A nanobody against the oyster sulfhydryl light chain

A methionine near the C-terminus of the sulfhydryl light chain from oysters (Ostreidae) offers a binder both a greasy side chain to lean against and a backbone to hydrogen-bond with. The starting design, a nanobody, uses both. Nothing here was measured: all structures and outcomes come from a structure prediction model.

Target: MSSSNTNPFGEQTYQLKDDMAADFSEAFEMYAKGRGFIHQDILKELLELVEQPMPEDEIKDIIETMCKGSSRLDLEAFLQIMTHKMRSTDPIEQLRDAFKEIDADGSGSIDRSELKEMMMSMMSNDYTEEEIDAMIDKADLDGDGEIDFEEFVAMMNDANP

Starting nanobody: QVQLQESGGGLVQPGGSLRLSCAASGSTISGANVGWYRQAPGKQREPVAISDSFGLTSYAEPVKGRFTISRDNAQNKVYLQMNSLKPEDTAVYYCWLLNFRRFLLSWGQGTQVTVSS

Computed backbone of the complex, before any changes:
């Protein structure tokens, strides 16, 4: 219930752009110098290099959480930190990013059946299929089987009326 | 069902400090992204700060270095420590909660912060 590899909203609710990820990887390698890791003491300096400074207490918490107290960080851990750091502070923009992941063709709407499949995969431990159908029915006001972004946001608000 | 209630707003002089609190009920903040946004009279709302489900924080540029968001998962509360307040910080401050796995977005009722001599 806590984690799922198939959650479309999980690790991919915000994804670094390819050029940004490449820039962060290059900065990491400047300090790792081919070793595949950096020492945790270097993280503050690396964050400053990429213009994303972080308070010392937050760095300590990240080391405990993502590195399990290890003195070393690999590239994957660093990129995961940057992914979370670069996400929008605006919750509506976070929802827009998630919507774009589902609406891969950029049509501006999501097929009802695709949305239901995603919701069943993500939420079935918390909601029955009947409850999920009701949420989608409420959002699909014209019954055409398409959900636009505003309806998507309203569904999330209405799921907790 | 899920409700967020802000408190701690008020009138403060420039350079002063306030600590906002947001109490969540009906859902845990553990595993959720939580944050603050604000809206000044005649302006569009703007984001202020986020504490994500991993505990990582981020801030909007106007408040970096002056504001600190924190959370207490055990007490189900979110806080915003606001230091070095400026008249431009005058706004209604709202907390919010976003949990993707529970398909849940919730907003608070707002608390007024006024920075004025």
């Amino acid at each position: 219930m806590s984690s799922s590899n198939t959650n479309p909203f999980g690790e991919q609710t915000y994804q670094l752009k390819d050029d940004m990820a490449a820039d962060f990887s290059e900065a990491f390698e400047m300090y790792a110098k081919g070793r595949g890791f950096i020492h945790q003491d270097i993280l503050k300096e690396l964050l400053e290099l990429v213009e994303q400074p972080m308070p010392e207490d937050e760095i300590k918490d990240i080391i405990e959480t993502m590195c399990k107290g290890s003195s070393r960080l690999d590239l994957e851990a660093f990129l995961q930190i940057m992914t979370h750091k670069m996400r929008s502070t605006d919750p509506i923009e976070q929802l827009r990013d998630a919507f774009k992941e589902i609406d891969a063709d950029g049509s501006g709407s999501i097929d009802r059946s695709e949305l239901k499949e995603m919701m069943m995969s993500m939420m079935s431990n918390d909601y029955t299929e009947e409850e999920i159908d009701a949420m989608i029915d409420k959002a699909d006001l014209d019954g055409d089987g398409e959900i636009d972004f505003e309806e998507f946001v309203a569904m999330m608000n209405d799921a907790n009326p | 069902q899920v409700q967020l209630q802000e408190s701690g707003g008020g009138l403060v002089q420039p350079g002063g400090s306030l600590r906002l609190s947001c109490a969540a009920s009906g859902s845990t903040i553990s595993g959720a992204n939580v944050g603050w946004y604000r809206q000044a009279p005649g302006k569009q709302r703007e984001p202020v700060a986020i504490s994500d489900s991993f505990g990582l924080t981020s801030y909007a540029e106007p408040v970096k270095g002056r504001f600190t968001i924190s959370r207490d998962n055990a007490q189900n509360k979110v806080y915003l420590q606001m230091n070095s307040l400026k008249p431009e910080d005058t706004a209604v401050y709202y907390c919010w909660l976003l949990n993707f796995r529970r398909f849940l977005l919730s907003w608070g009722q707002g608390t007024q912060v006024t920075v004025s001599s």

Numbering is sequential along each chain, with no antibody scheme. That methionine is the target's Met156, and it belongs to a hydrophobic patch with Leu95, Met119, Met123 and Phe152. The nanobody's CDR3 covers this patch, while CDR2 lies along the more polar stretch from the target's His84 to Thr89. Each mutant is made from, and compared with, the template, meaning the best design so far. The starting nanobody is the first template.

The first mutant, D52G/F100L, is far less likely to bind, by the model. In the template, CDR2's Asp52 forms a salt bridge with the target's Arg87 and a hydrogen bond with His84, while CDR3's Phe100 rests against the target's Phe9, Thr13, Gln94 and Leu95. Glycine gives up the charge and leucine the ring. The mutant cannot be placed reliably, and either loss could be responsible.

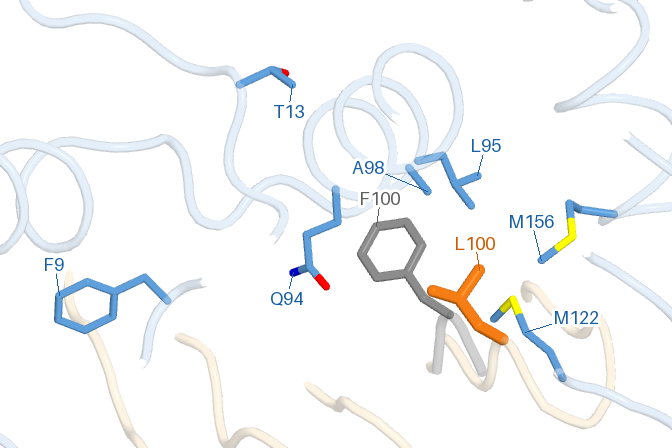
F100L near the target's Phe9, Gln94 and Leu95, with the old side chain gray, the new one orange and target residues blue. Here and below, any dashes link polar atoms that lie close in one sampled model; the discussion ignores those that don't recur across predictions.

With R101E/L105P, both in CDR3, predicted binding is much weaker and the pose is uncertain. The binder's Arg101 only grazes the target, but glutamate puts a negative charge near the target's Asp126. The binder's Leu105 shares a backbone hydrogen bond with Met156, and proline, having no amide hydrogen, may disrupt that pairing.

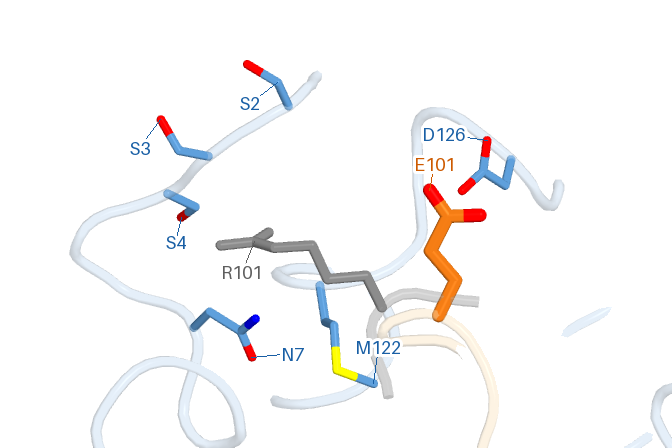
R101E overlaid on the template's pose, near the target's Met122 and Asp126.

N33R/L104I makes binding far less likely in the model, which finds no dependable pose. CDR1's Asn33 hydrogen-bonds to the target's Gln94, and arginine may be too long for that role. CDR3's Leu104 touches the target's Asn160, and its replacement could also contribute.

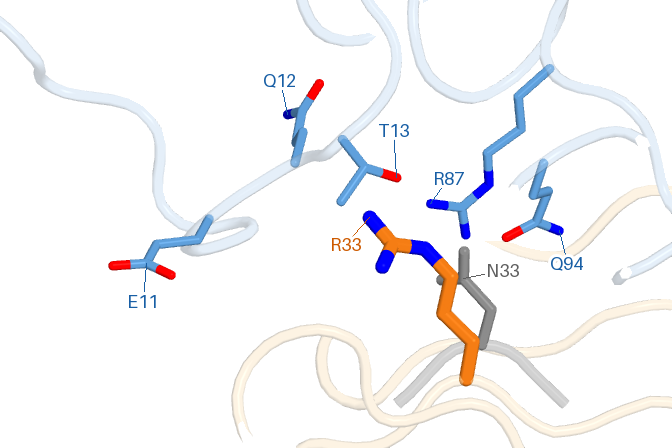
N33R near the target's Thr13, Arg87 and Gln94.

For L98S/R101S, predicted binding falls sharply, with no trustworthy placement. CDR3's Leu98 sits against the target's Pro91, Gln94 and Leu95, a surface that small, polar serine would cover poorly. Arg101 makes little contact, so the leucine seems the likelier loss, though the two are not separated.

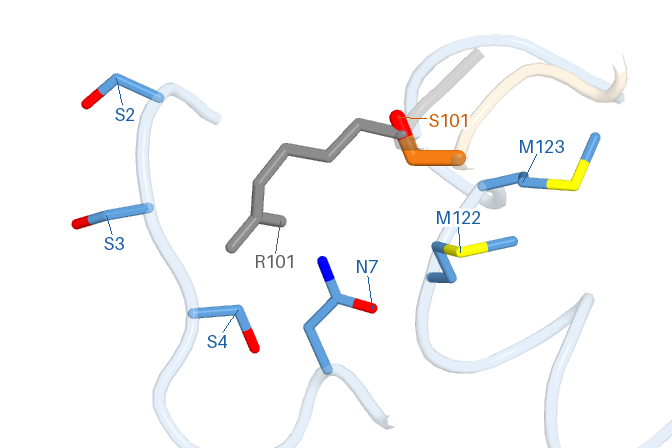
R101S overlaid on the template's pose, near the target's Met122 and Met123.

I50R/F103M is more likely to bind, by the model. In CDR2, Ile50 simply lies against the target's Arg87 and Thr89. Arginine does the same and adds hydrogen bonds to the backbone of His84, Arg87 and Ser88. In CDR3, Met103 takes over from phenylalanine in the hydrophobic patch, keeping the target's Met123 and Met156 and trading Met119 and Phe152 for Met122. The binder's Ser58 gains a hydrogen bond to Thr89, while Asp52 loses its salt bridge. Both changes enter the template.

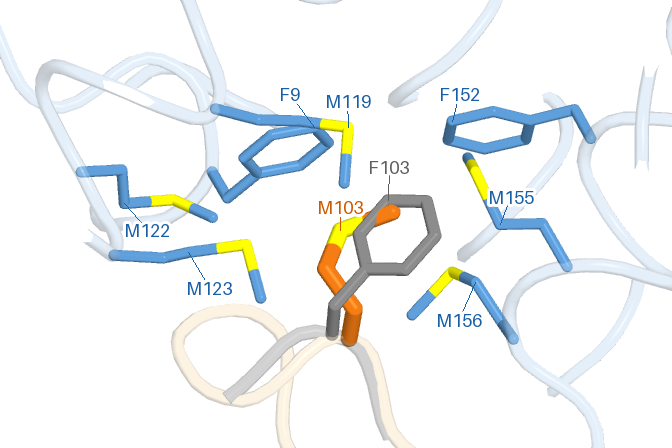
F103M among the target's Met119, Met123, Phe152 and Met156.

With L98I/L105F, predicted binding is stronger. The binder's Ile98 keeps the leucine's contacts with the target's Gln94 and Leu95 and reaches Pro91, which the leucine no longer touches in this template. Phe105 preserves the backbone bond to Met156, and its ring extends to the target's Ile92, Leu95 and Val153. Fuller coverage of this nonpolar surface plausibly explains the gain, and the pair is carried forward.

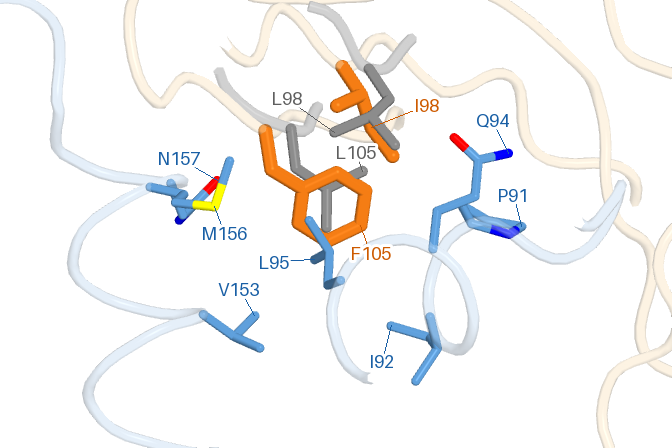
L105F and L98I beside the target's Pro91, Ile92, Leu95 and Met156.

R50I/F54L leaves predicted binding about the same. The binder's Ile50 touches the target's Ser88 and Thr89, losing arginine's hydrogen bonds but also its positive charge next to Arg87. CDR2's Phe54 rests on the target's Gln80 and His84, whereas leucine hardly reaches the surface. The pose shifts, and new hydrogen bonds from the binder's Thr57 and Ser58 to the target's Lys85 may compensate. The template stands.

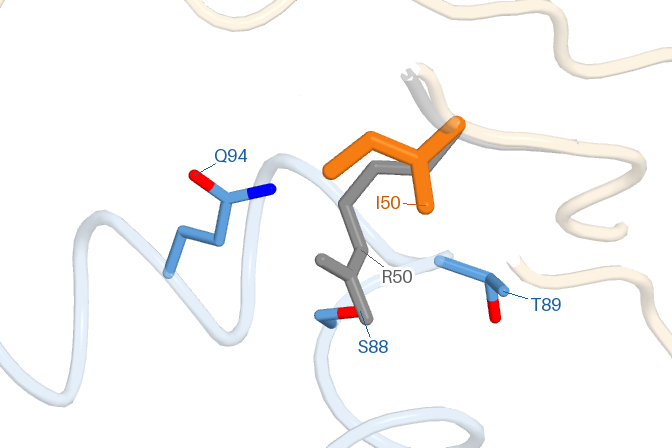
R50I near the target's Ser88, Thr89 and Gln94, with the template overlaid on the mutant's pose.

R50I/M103F, which restores the starting residues at both positions, is less likely to bind, by the model. The binder's Ile50 retains only Thr89, and Ser58 loses its bond to that same target residue. Phe103 stays in the patch, picking up the target's Met155 but missing Met122 and Met135. Flexible methionine may fit this patch better, although the lost polar contacts could also account for the drop. Neither change is kept.

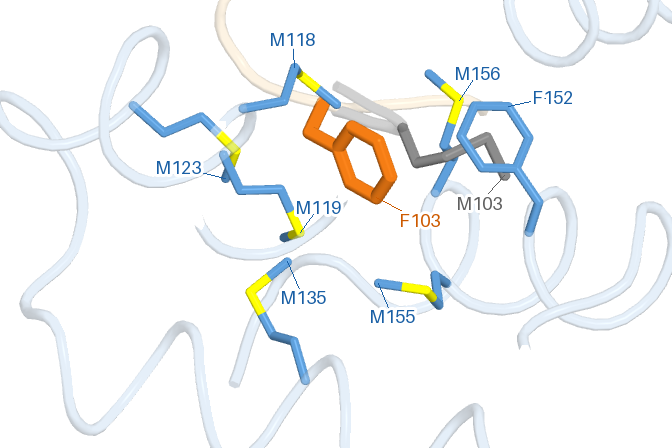
M103F among the target's Met119, Met135, Met155 and Met156.

For R50I/D52N, predicted binding is far weaker. The binder's Ile50 again gives up the hydrogen bonds, and Asn52 finds no steady partner. The pose moves, costing framework Arg45 its salt bridge with the target's Asp90. Since Asp52 only brushes the target in this template, its contacts do not explain so large a drop.

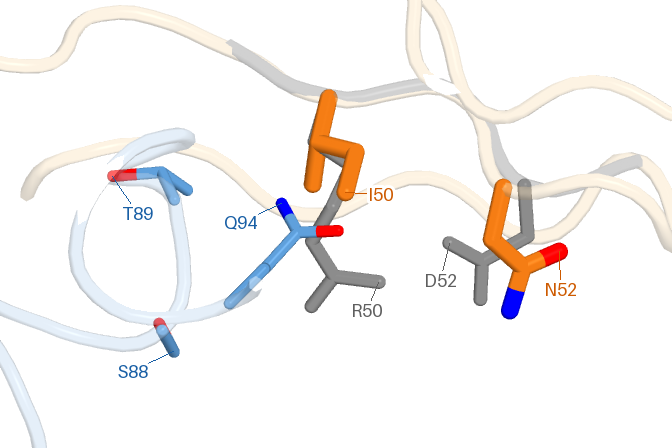
R50I and D52N near the target's Ser88, Thr89 and Gln94, with the template overlaid on the mutant's pose.

S58L/M103L is much less likely to bind, by the model, and has no reliable pose. Leucine at binder position 58 cannot make serine's hydrogen bond to the target's Thr89. At 103 it remains hydrophobic, but is shorter than methionine and branched, so it may fill the patch less well.

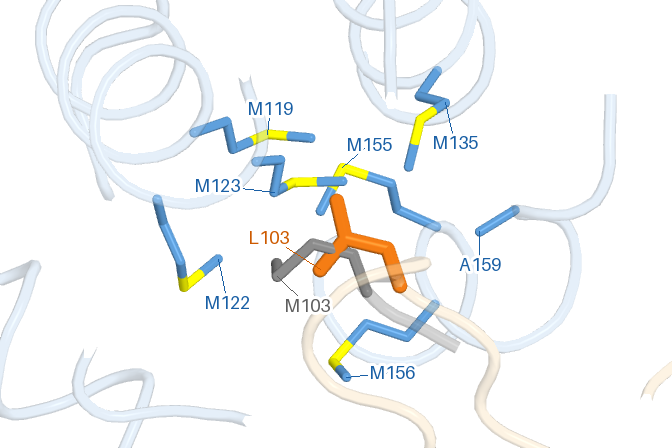
M103L overlaid on the template's pose, among the target's Met119, Met123 and Met156.

L56S/T57I, both in CDR2, strengthens predicted binding, and the pose shifts. Leu56 lies against the target's Ile62, Thr65, Met66 and His84, whereas serine sits by Met54 and hydrogen-bonds to Lys85. Thr57's backbone bonds to the target's His84, whereas isoleucine rests on Pro53 and makes backbone bonds with Pro53 and Lys85. The binder's Tyr59 adds a backbone bond to the target's Gln52. This new pairing with a target loop seems to outweigh Arg50's lost bonds to His84 and Arg87, and the binder's Asp52 now lying near the target's like-charged Glu58. This mutant becomes the template.

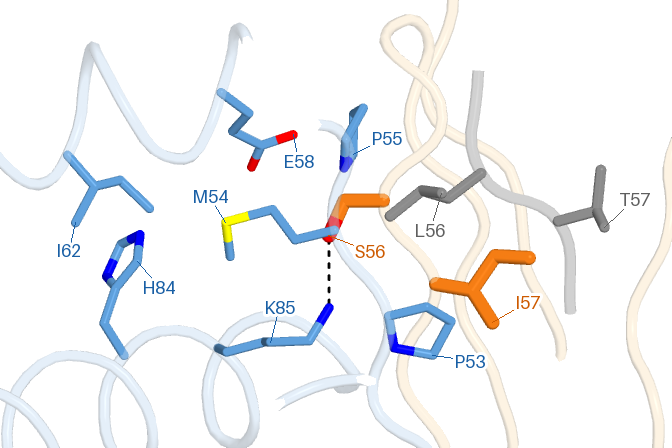
L56S and T57I near the target's Pro53, Met54, His84 and Lys85.

With I57E/M103F, binding becomes far less likely in the model. The binder's Glu57 keeps the backbone bond to Lys85 but loses all contact with the target's Pro53, whose nonpolar ring should suit isoleucine better. Phe103 still occupies the hydrophobic patch, so position 57 is the more obvious suspect, although phenylalanine may share the blame.

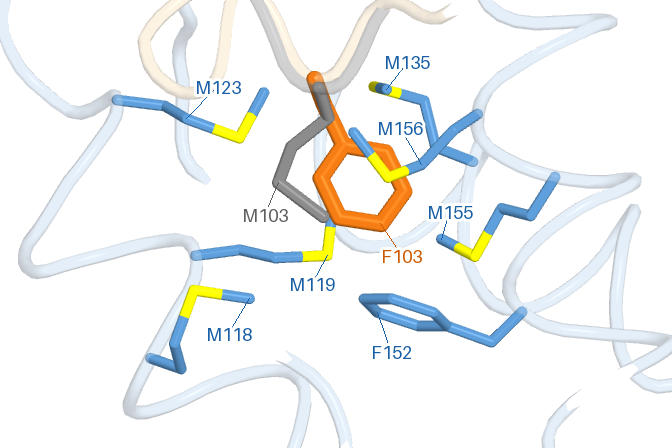
M103F among the target's Met119, Met123, Phe152 and Met156.

Predicted binding for R101Y/M103Y is much weaker, and the model cannot settle on a pose. The binder's Arg101 is peripheral, but Met103 nestles among the target's Met118, Met119, Met123, Phe152 and Met156. Tyrosine there would probably push a rigid ring and a polar hydroxyl into greasy surroundings.

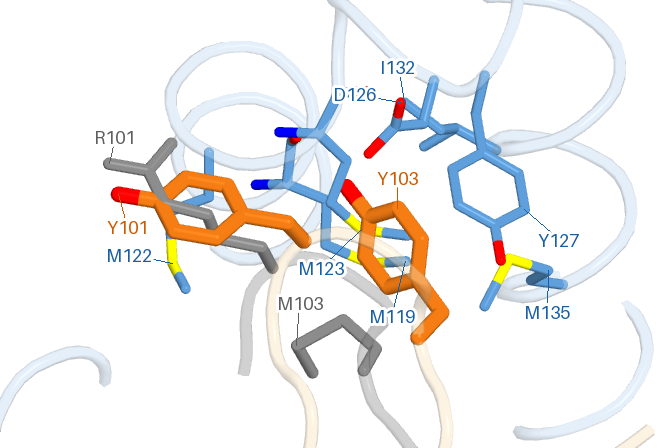
M103Y and R101Y overlaid on the template's pose, near the target's Met119, Met123 and Tyr127.

N33K/S56W is far less likely to bind, by the model, with no credible placement. The binder's Asn33 again gives way to a long, positive side chain, putting its bond to the target's Gln94 at risk. Tryptophan removes the hydroxyl that binder position 56 offers to Lys85 and may crowd the target's Met54.

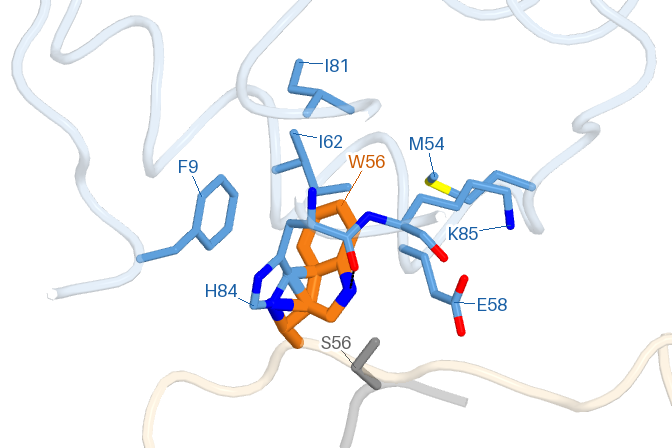
S56W near the target's Met54, His84 and Lys85.

G55M/F105K weakens predicted binding greatly and leaves the pose unresolved. Lysine at binder position 105 would put a charge where phenylalanine covers the target's Ile92, Leu95, Val153 and Met156, and burying a charge is costly. CDR2's Gly55 makes little contact, but methionine could strain the loop.

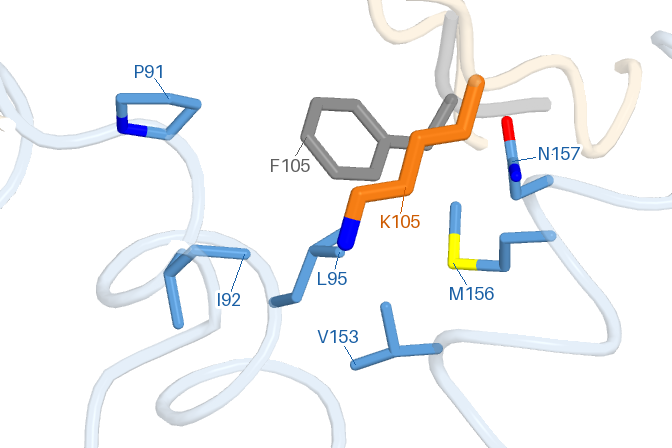
F105K overlaid on the template's pose, near the target's Ile92, Leu95, Val153 and Met156.

For S56N/Y59E, the model makes binding much less likely. The binder's Asn56 holds neither of serine's partners, Met54 and Lys85, and Glu59 lacks tyrosine's backbone bond to the target's Gln52. The pose shifts and Ile57 comes off the target's Pro53. New contacts from the binder's Phe105 and Trp107 to the target's Phe9 and Pro8 apparently cannot make up for this.

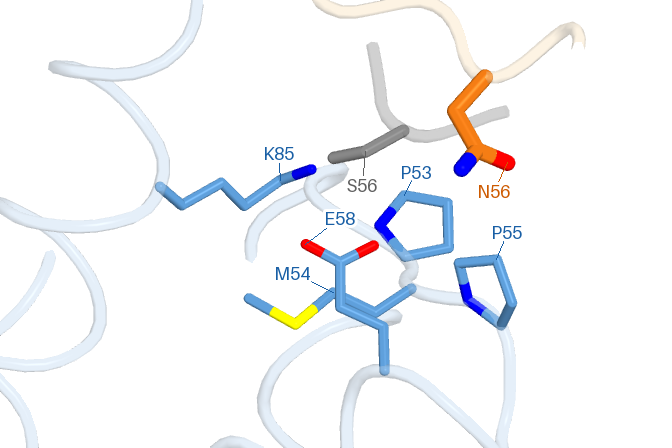
S56N near the target's Pro53, Met54 and Lys85.

With S56L/F105L, predicted binding is weaker. The binder's Leu56 returns to the target's Ile62, Thr65, Met66 and His84, and Arg50 regains bonds to His84 and Arg87. In this shifted pose, however, Ile57 loses its backbone bond to Pro53 and Asn33 its bond to Gln94. Leu105 keeps the backbone bond to Met156 but lets go of the target's Pro91, Ile92 and Val153, suggesting that the ring covers this surface better.

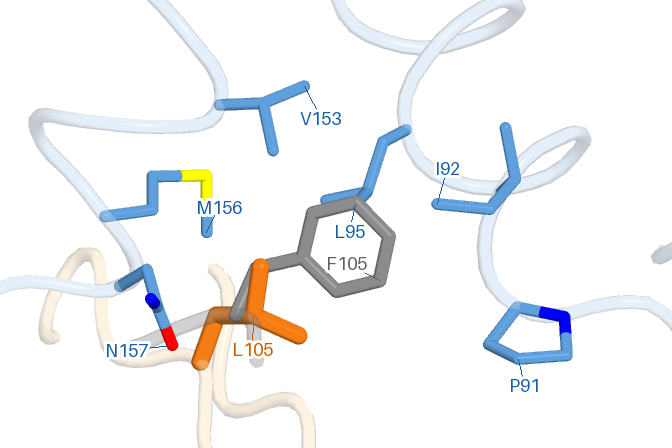
F105L near the target's Pro91, Ile92, Val153 and Met156.

I98L/R102Y is far less likely to bind, by the model. The binder's Leu98 misses the target's Pro91, and CDR3's Tyr102 lies against the target's Asp126, where arginine touches Tyr127. Framework Lys64 also leaves the target's Glu51. Losing a positive charge near an aspartate may matter, but these modest differences do not fully explain the drop.

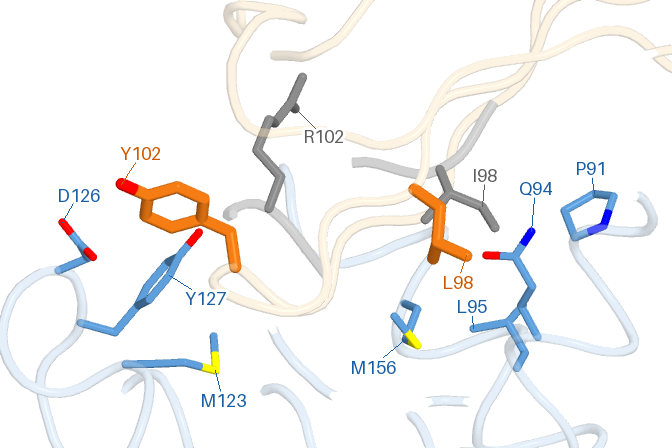
I98L and R102Y near the target's Pro91, Leu95, Asp126 and Tyr127.

The best design overall is therefore the template carrying I50R/L56S/T57I/L98I/F103M/L105F. Its predicted binding is far stronger than the starting nanobody's, and the model is confident of its interface.

Final nanobody: QVQLQESGGGLVQPGGSLRLSCAASGSTISGANVGWYRQAPGKQREPVARSDSFGSISYAEPVKGRFTISRDNAQNKVYLQMNSLKPEDTAVYYCWLINFRRMLFSWGQGTQVTVSS

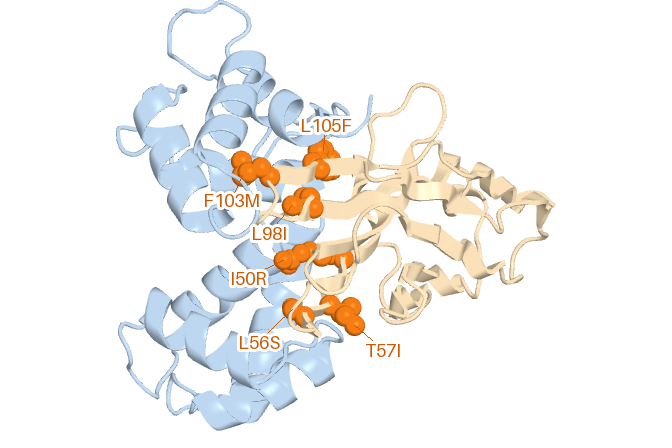
The whole final complex, with the target pale blue, the binder pale orange and side chains that differ from the start as orange spheres.

The predictions favor a binder that covers the target's hydrophobic patch with well-fitted nonpolar side chains. That means flexible methionine at binder position 103 among Met119, Met123 and Phe152, phenylalanine at 105 over Ile92, Leu95 and Val153 with a backbone bond to Met156, isoleucine at 98 against Pro91, and phenylalanine at 100 beside Leu95.

Along CDR2, they favor a small serine at 56 bonding to the target's Lys85, isoleucine at 57 against Pro53, and serine at 58 bonding to Thr89, with the loop's backbone paired to the target's Gln52 and Pro53. CDR1's Asn33 supplies a short polar link to Gln94. Arginine is retained at binder position 50, although one mutant with isoleucine there does about as well.

They disfavor charge or proline at binder position 105, serine at 98, tyrosine at 103, long positive side chains at 33, and changes that pull CDR2 away from the target's Pro53. Because every mutant carries two changes, each single-position preference remains an inference.